Interviewer: The target is translation initiation factor IF-1 from Verrucomicrobiota, with this sequence: MSRPGHIEEDGIVCEVRSECVCVVQLANGHKLWAGISRRDAGKQRLAVGDRVRVEISVYDVSRGRIVMPVRRETSDDI

The starting antibody Fv, numbered sequentially along each chain, is: VH: EVQLQESGPSLVKPSQTLSLTCSVTGDSITNNVWSWIRKFPGNKLEYMGYIAFNGETEYHPSLKSRISITRDTSKNQHYLQLSSVTTEDTATYYCANLVYGYWGEGTLVTVSA VL: DIVLTQSPATLSVTPGDSVSLSCRASQSVRTALHWYQQKSHESPRLLIKYASISLSGIPSRFSGSGSGTDFTLSINSVETEDFGMYFCQQTDSFLATFGGGTKLEIK

Backbone model:
């Protein structure tokens, strides 16, 4: 799924900065800036508390790309 | 303050496995990405691979058949194993975090009969 | 893989001279190009990241510029502690790669 030199992690949106940019916190407590395309932002707005999956460069863990927004489901992810 | 320290044998015989430990203090290894880099005689640097905070690894294509990077999160250590070594593997080996520019002191490993 | 070509291989100067070290990438690395100094018996020291951003504690005589394929590390008024090896490194794509280095030596 992820590109070479990237990992994918689940995280929680802890701050929304714009339509396309938020701060996501990973399970290990690490916070990063995460982006979503304008196309995806138009389909689904991000909010604090949303569960998302992010793609993160192993060379720059301060930023990530939201791969697929995952809203809270009727059953918890784990 | 994050500190990294390599340890392991300085002399390895050809065909054996080179095994090194990186001990990390000042942060949990599950919070970062940790890399191994080696410097050959003649000052050539080669990125060998990484282990990420989720345990995923990726390796230099020329090494992938004989390299393994693993970790023990309870000891806050990560490890390099390089099998079937030859004299061409003689180098100074570093563990590093390239995101923040933290490097260990390096350990010279000589492969010699 | 992305090849980084550093030139010159050796640069002989007198303290006080100003110098430029070149790094050229085989394809665009955008700004994901970093500069290290390594003196004898020491670990590499990151000087400049992302082409032009100096790390804290790095003397102001070091500066970086460039984007895409052509990058320069400049040292204004070389000091005696600056002699040693200089490497560029790219992280635009996996595998991270290093240049062959430039040796800065006293004339």
């Amino acid at each position: 799924m992820s590109r070479p030199g990237h990992i994918e992690e689940d995280g929680i949106v802890c701050e929304v900065r714009s339509e396309c940019v938020c701060v996501v916190q990973l399970a290990n407590g690490h916070k990063l800036w995460a982006g979503i395309s304008r196309r995806d932002a138009g389909k689904q707005r991000l909010a604090v508390g949303d569960r998302v999956r992010v793609e993160i460069s192993v060379y720059d863990v301060s930023r990530g790309r939201i791969v697929m927004p995952v809203r809270r489901e009727t059953s918890d992810d784990i | 303050e994050v500190q990294l320290q390599e340890s392991g044998p300085s002399l390895v015989k050809p065909s054996q496995t080179l095994s090194l430990t990186c001990s990390v203090t000042g942060d949990s290894i599950t919070n970062n990405v940790w890399s191994w880099i080696r410097k050959f005689p003649g000052n050539k640097l080669e990125y060998m691979g990484y282990i990420a905070f989720n345990g995923e690894t990726e390796y230099h294509p020329s090494l992938k058949s004989r390299i393994s990077i693993t970790r023990d999160t309870s000891k806050n250590q990560h490890y390099l194993q390089l099998s079937s070594v030859t004299t061409e593997d003689t180098a100074t080996y570093y563990c590093a975090n390239l995101v923040y520019g933290y490097w260990g002191e390096g350990t010279l490993v000589t492969v010699s009969a | 893989d992305i090849v980084l070509t550093q030139s010159p291989a050796t640069l002989s100067v007198t303290p006080g001279d100003s110098v430029s070290l070149s790094c050229r990438a085989s394809q665009s690395v955008r700004t994901a190009l970093h500069w290290y100094q390594q003196k004898s018996h020491e670990s590499p020291r990151l000087l400049i990241k992302y082409a032009s951003i100096s790390l804290s504690g790095i003397p102001s005589r070091f500066s970086g510029s460039g984007s895409g394929t052509d990058f320069t590390l400049s040292i204004n008024s070389v000091e005696t502690e600056d002699f040693g090896m200089y490497f560029c490194q790219q992280t635009d794509s996996f595998l991270a790669t290093f240049g062959g280095g430039t040796k800065l030596e006293i004339k």

Designer: Every structure and outcome here is a computed prediction, with no experiment behind it.

Interviewer: The first mutant swaps heavy-chain E to D at position 58 and light-chain S to A at position 93. What happens?

Designer: Predicted affinity is about level, so the starting design remains the template. In CDR-H2, E58 rests against target P4 and hydrogen-bonds to the G5 backbone, while the shorter D makes no lasting contact. Position 93, in CDR-L3, only grazes target Y59 either way. Heavy-chain V99 gains contact with target D60, which may offset the loss.

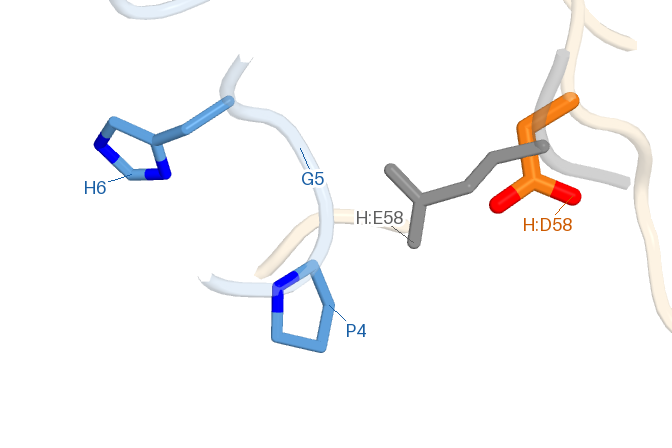
Heavy-chain E to D at position 58 near target P4, G5 and H6, with the old side chain gray, the new one orange and the target blue. Only one of the repeated predictions is pictured each time, with dashes for its possible hydrogen bonds; a bond that most other predictions lack is treated as absent in the text.

Interviewer: What about heavy-chain A to I at position 52?

Designer: That is expected to be a weaker binder. A52, in CDR-H2, sits against target I7, and with isoleucine no reliable pose emerges. The space probably suits a methyl group better than a larger, branched side chain.

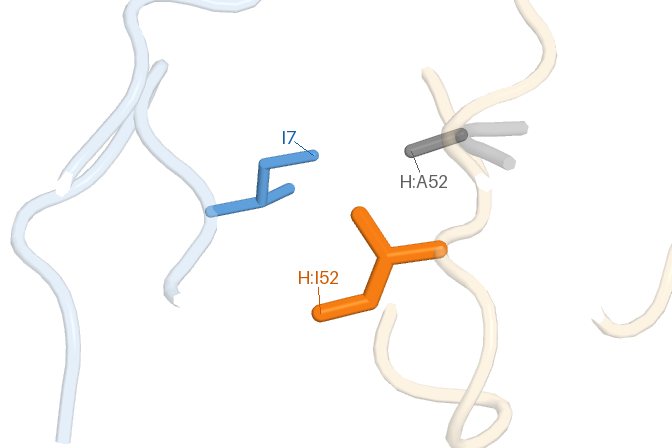
Heavy-chain A to I at position 52, beside target I7.

Interviewer: And heavy-chain F to T at position 53, with light-chain F to T at position 94?

Designer: Predicted affinity falls sharply. In the template, the CDR-H2 ring of F53 lies against target I7, E9 and L26, and the CDR-L3 ring of F94 covers P4 and G5. The mutant has no dependable pose. Small, polar threonines presumably cannot replace those broad surfaces, though neither swap can be blamed alone.

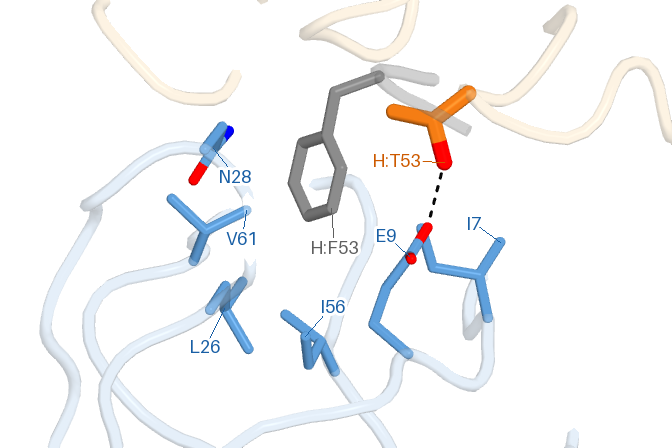
Heavy-chain F to T at position 53, with target I7, E9, L26, N28, I56 and V61.

Interviewer: How about heavy-chain T to Q at position 30 and light-chain T to I at position 91?

Designer: The pair is inferior by the score. Position 30, in CDR-H1, keeps its backbone hydrogen bond to target N28, and position 91, in CDR-L3, still leans on target Y59. The contacts do not explain the decline.

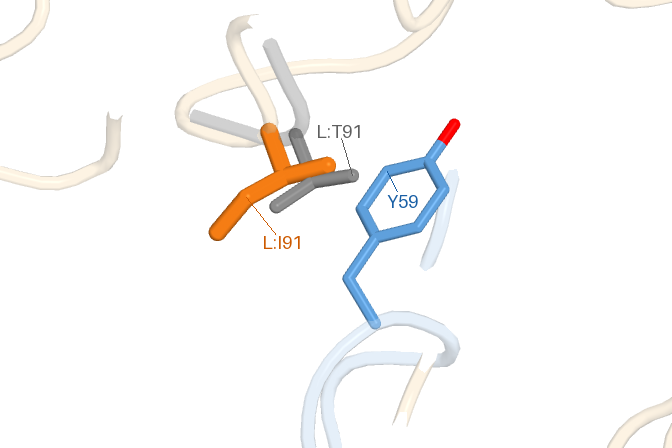
Light-chain T to I at position 91, beside target Y59.

Interviewer: What does heavy-chain Y to L at position 50 do?

Designer: It is predicted to weaken binding. This CDR-H2 tyrosine presses against target V58, and with leucine the placement becomes uncertain. Hydrophobicity alone seems insufficient, so the tyrosine's shape or hydroxyl may matter.

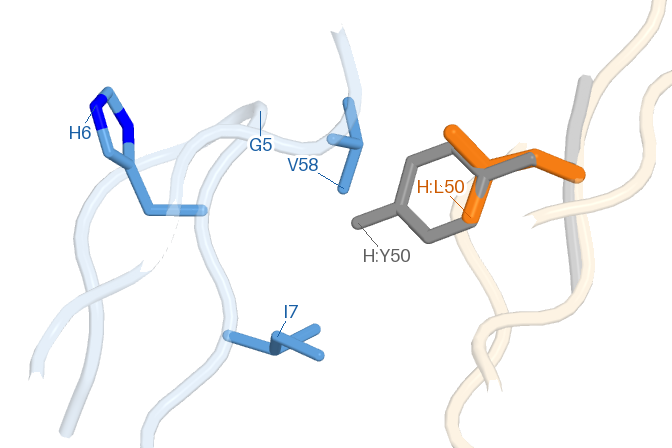
Heavy-chain Y to L at position 50, with target G5, H6, I7 and V58.

Interviewer: And heavy-chain Y to K at position 50, alongside light-chain T to V at position 91?

Designer: Predicted affinity is much lower. Without a trustworthy pose, I cannot say what replaces their contacts with target V58 and Y59. A charged lysine is plausibly a poor neighbour for nonpolar V58, but losing the threonine's hydroxyl could contribute too.

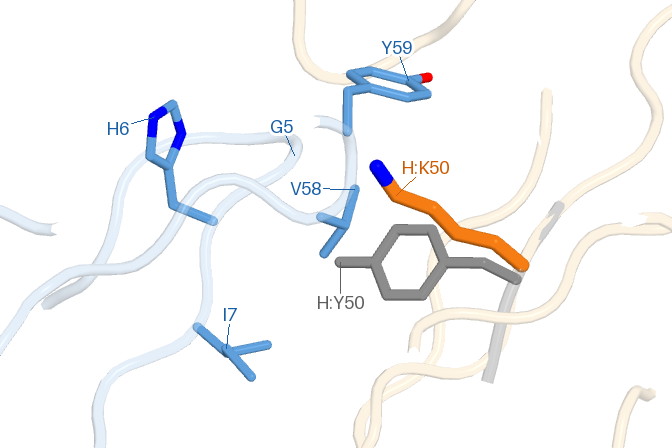
Heavy-chain Y to K at position 50, laid onto the template's pose, with target G5, H6, I7, V58 and Y59.

Interviewer: What comes of light-chain F to Y at position 94?

Designer: Predicted affinity falls. The tyrosine still meets target P4 and gains a backbone hydrogen bond to Y59, but loses the contact with G5. Perhaps the added hydroxyl shifts the ring away from its close fit.

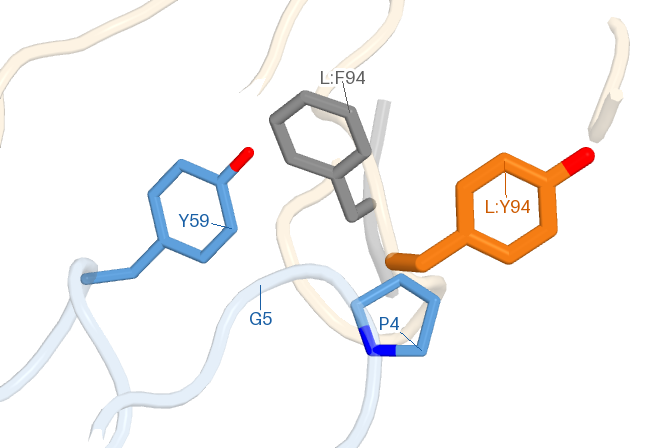
Light-chain F to Y at position 94, with target P4, G5 and Y59.

Interviewer: And light-chain F to I at position 94?

Designer: That is expected to be a far weaker binder, and its pose is unresolved. Target P4 and G5 offer a shallow surface that a flat ring can presumably cover better than a branched chain. This fits tyrosine's milder penalty.

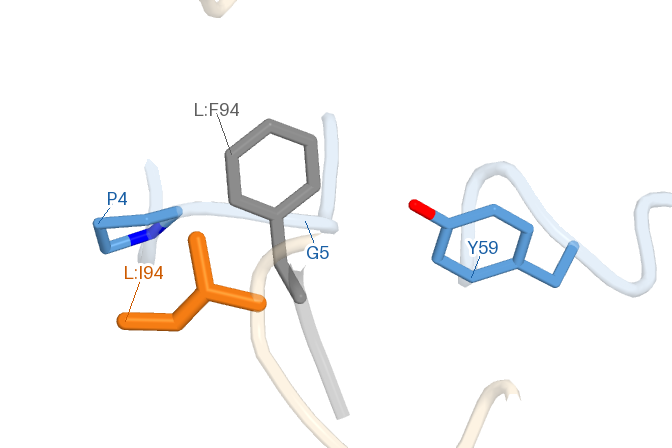
Light-chain F to I at position 94, with target P4, G5 and Y59.

Interviewer: Take heavy-chain N to S at position 54 with light-chain F to L at position 94. How does that fare?

Designer: Predicted affinity is lower, with no convincing pose. In the template, N54 of CDR-H2 touches target I7 and E9 and hydrogen-bonds to E9. Serine may be too short for that, and leucine removes the ring over P4 and G5. Either could be responsible.

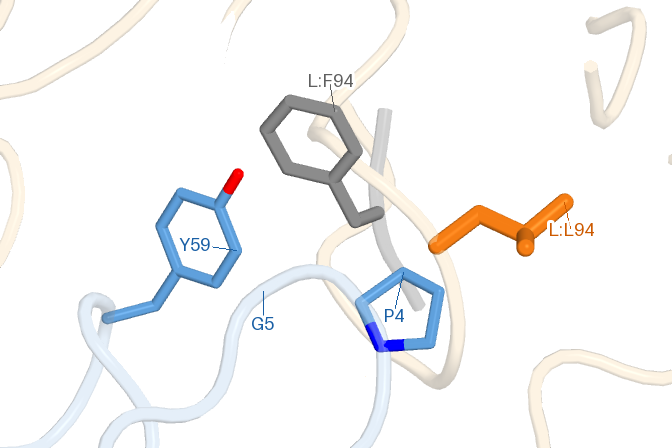
Light-chain F to L at position 94, with target P4, G5 and Y59.

Interviewer: What about heavy-chain F to V at position 53 and light-chain A to N at position 96?

Designer: Together they are predicted to weaken binding greatly, and the complex cannot be placed with confidence. Valine has less surface to offer target I7, E9 and L26. A96, in CDR-L3, nestles against target Y59 and bonds to it through its backbone, so asparagine might crowd that spot. The two effects cannot be separated.

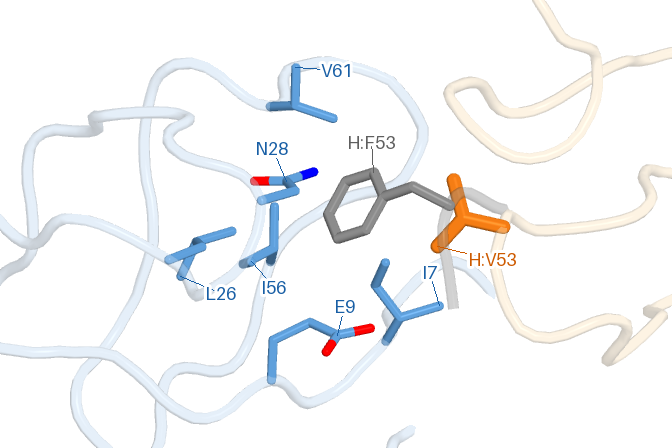
Heavy-chain F to V at position 53, with target I7, E9, L26, N28, I56 and V61.

Interviewer: And light-chain Y to F at position 50?

Designer: Predicted affinity is essentially unchanged, and the template stays. This CDR-L2 tyrosine hydrogen-bonds to target D60, whereas phenylalanine simply rests against it. The bond appears dispensable, perhaps because water can satisfy the aspartate instead.

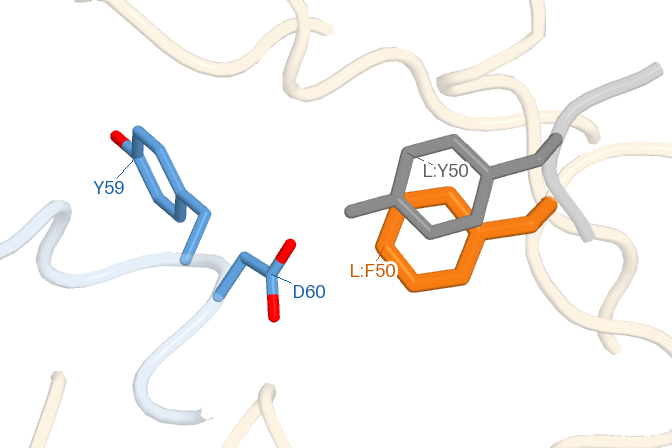
Light-chain Y to F at position 50, with target Y59 and D60.

Interviewer: What happens with heavy-chain N to Q at position 31?

Designer: Predicted affinity rises, and this mutant becomes the template. N31, in CDR-H1, only brushes target N28, while glutamine hydrogen-bonds to that residue's backbone. One extra methylene seems to bring the amide within reach.

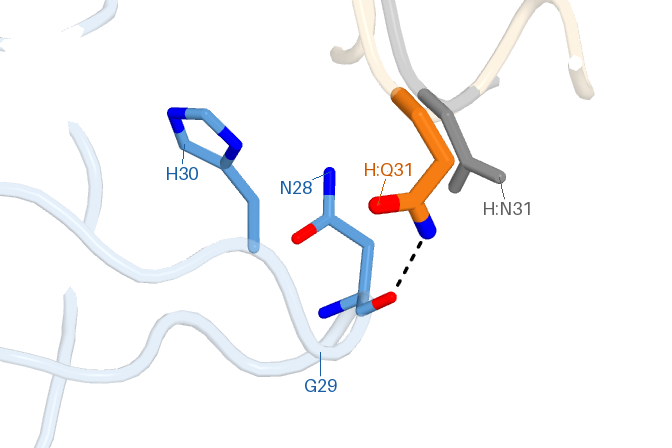
Heavy-chain N to Q at position 31, with target N28, G29 and H30.

Interviewer: On that template, what does heavy-chain V to W at position 33 do?

Designer: It is far inferior by the score. V33, in CDR-H1, fits against target V58, and tryptophan leaves no credible pose. The bulky indole probably overfills the space.

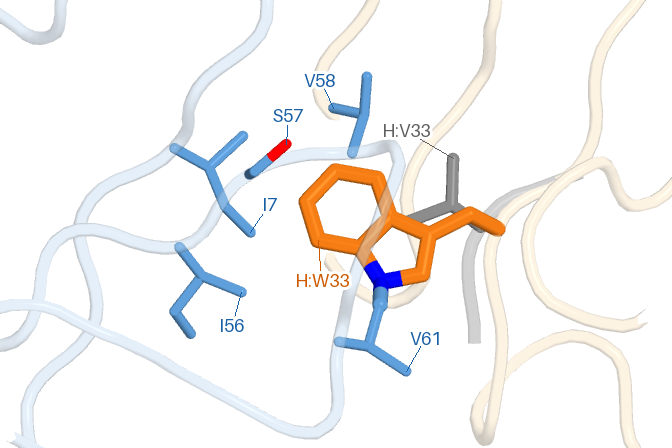
Heavy-chain V to W at position 33, with target I7, I56, S57, V58 and V61.

Interviewer: And heavy-chain V to N at position 99?

Designer: This swap is predicted to strengthen binding, so it joins Q31 in the template. The CDR-H3 valine lies against target Y59, D60 and V61. Asparagine stays against D60 and V61 and hydrogen-bonds to the backbone of V58, D60 and V61. Its amide can both donate and accept, which likely suits this loop's available backbone groups. Light-chain Y50 also regains its bond to D60.

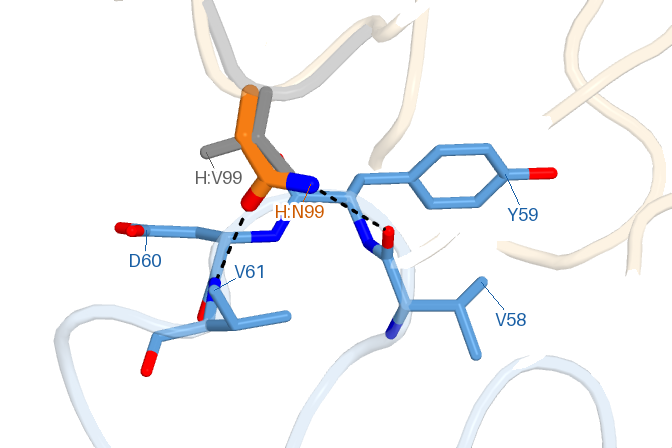
Heavy-chain V to N at position 99, with target V58, Y59, D60 and V61.

Interviewer: How about heavy-chain Y to F at position 50 with light-chain F to L at position 94?

Designer: Predicted affinity falls steeply. F50 keeps the contact with target V58 and adds I7, but L94 merely skims P4, G5 and Y59. Light-chain R30 also comes close to target R3, pairing like charges. Losing the ring at 94 fits the earlier declines, although the missing hydroxyl at 50 may share the cost.

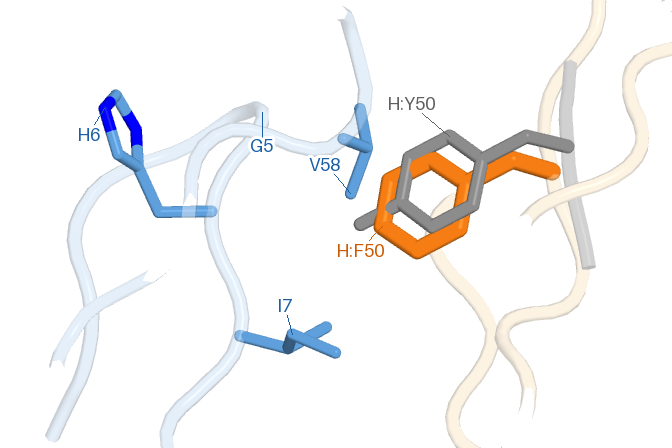
Heavy-chain Y to F at position 50, with target G5, H6, I7 and V58.

Interviewer: And heavy-chain N to G at position 32 with heavy-chain E to K at position 56?

Designer: The mutant is superior by the score and becomes the template. N32, in CDR-H1, hardly reaches target V61, and glycine makes no stable contact. Position 56, in CDR-H2, rests on target I7 before and after. Light-chain F94 gains contact with Y59, while heavy-chain F53 loses one with V61 and light-chain Y50 loses its D60 bond. Lysine may suit the nearby acidic E8 and E9, but no salt bridge appears, and neither swap can take the credit alone.

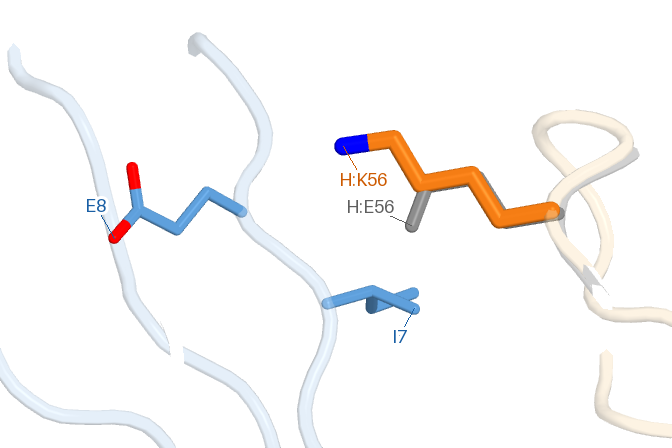
Heavy-chain E to K at position 56, with target I7 and E8.

Interviewer: Which design is best overall?

Designer: That template, which carries heavy-chain Q31, G32, K56 and N99 with the original light chain. Its modelled interface is confident, and it is expected to be a much stronger binder than the start. Its sequence is: VH: EVQLQESGPSLVKPSQTLSLTCSVTGDSITQGVWSWIRKFPGNKLEYMGYIAFNGKTEYHPSLKSRISITRDTSKNQHYLQLSSVTTEDTATYYCANLNYGYWGEGTLVTVSA VL: DIVLTQSPATLSVTPGDSVSLSCRASQSVRTALHWYQQKSHESPRLLIKYASISLSGIPSRFSGSGSGTDFTLSINSVETEDFGMYFCQQTDSFLATFGGGTKLEIK

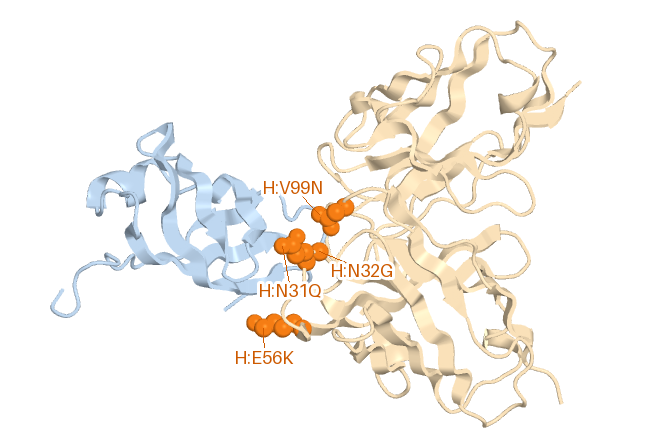
The whole final complex, with the target pale blue, the binder pale orange and side chains that differ from the start as orange spheres.

Interviewer: So what does this target want from a binder?

Designer: The predictions favor amides that reach its backbone: heavy-chain Q31 at target N28, and heavy-chain N99 along the loop from V58 to V61. They favor keeping the aromatics, with light-chain F94 over P4 and G5, heavy-chain Y50 against V58 and, on evidence from paired swaps only, heavy-chain F53 across I7, E9 and L26.

Heavy-chain A52 and V33 are best kept small against target I7 and V58. Heavy-chain G32 and K56 are supported as a pair. The best design also retains heavy-chain N54 at target E9, and heavy-chain L98 with light-chain T91 and A96 around target Y59, though none is tested alone.

The predictions argue against adding bulk at the snug positions, trading those rings for aliphatic or polar side chains, and even adding a hydroxyl to light-chain F94.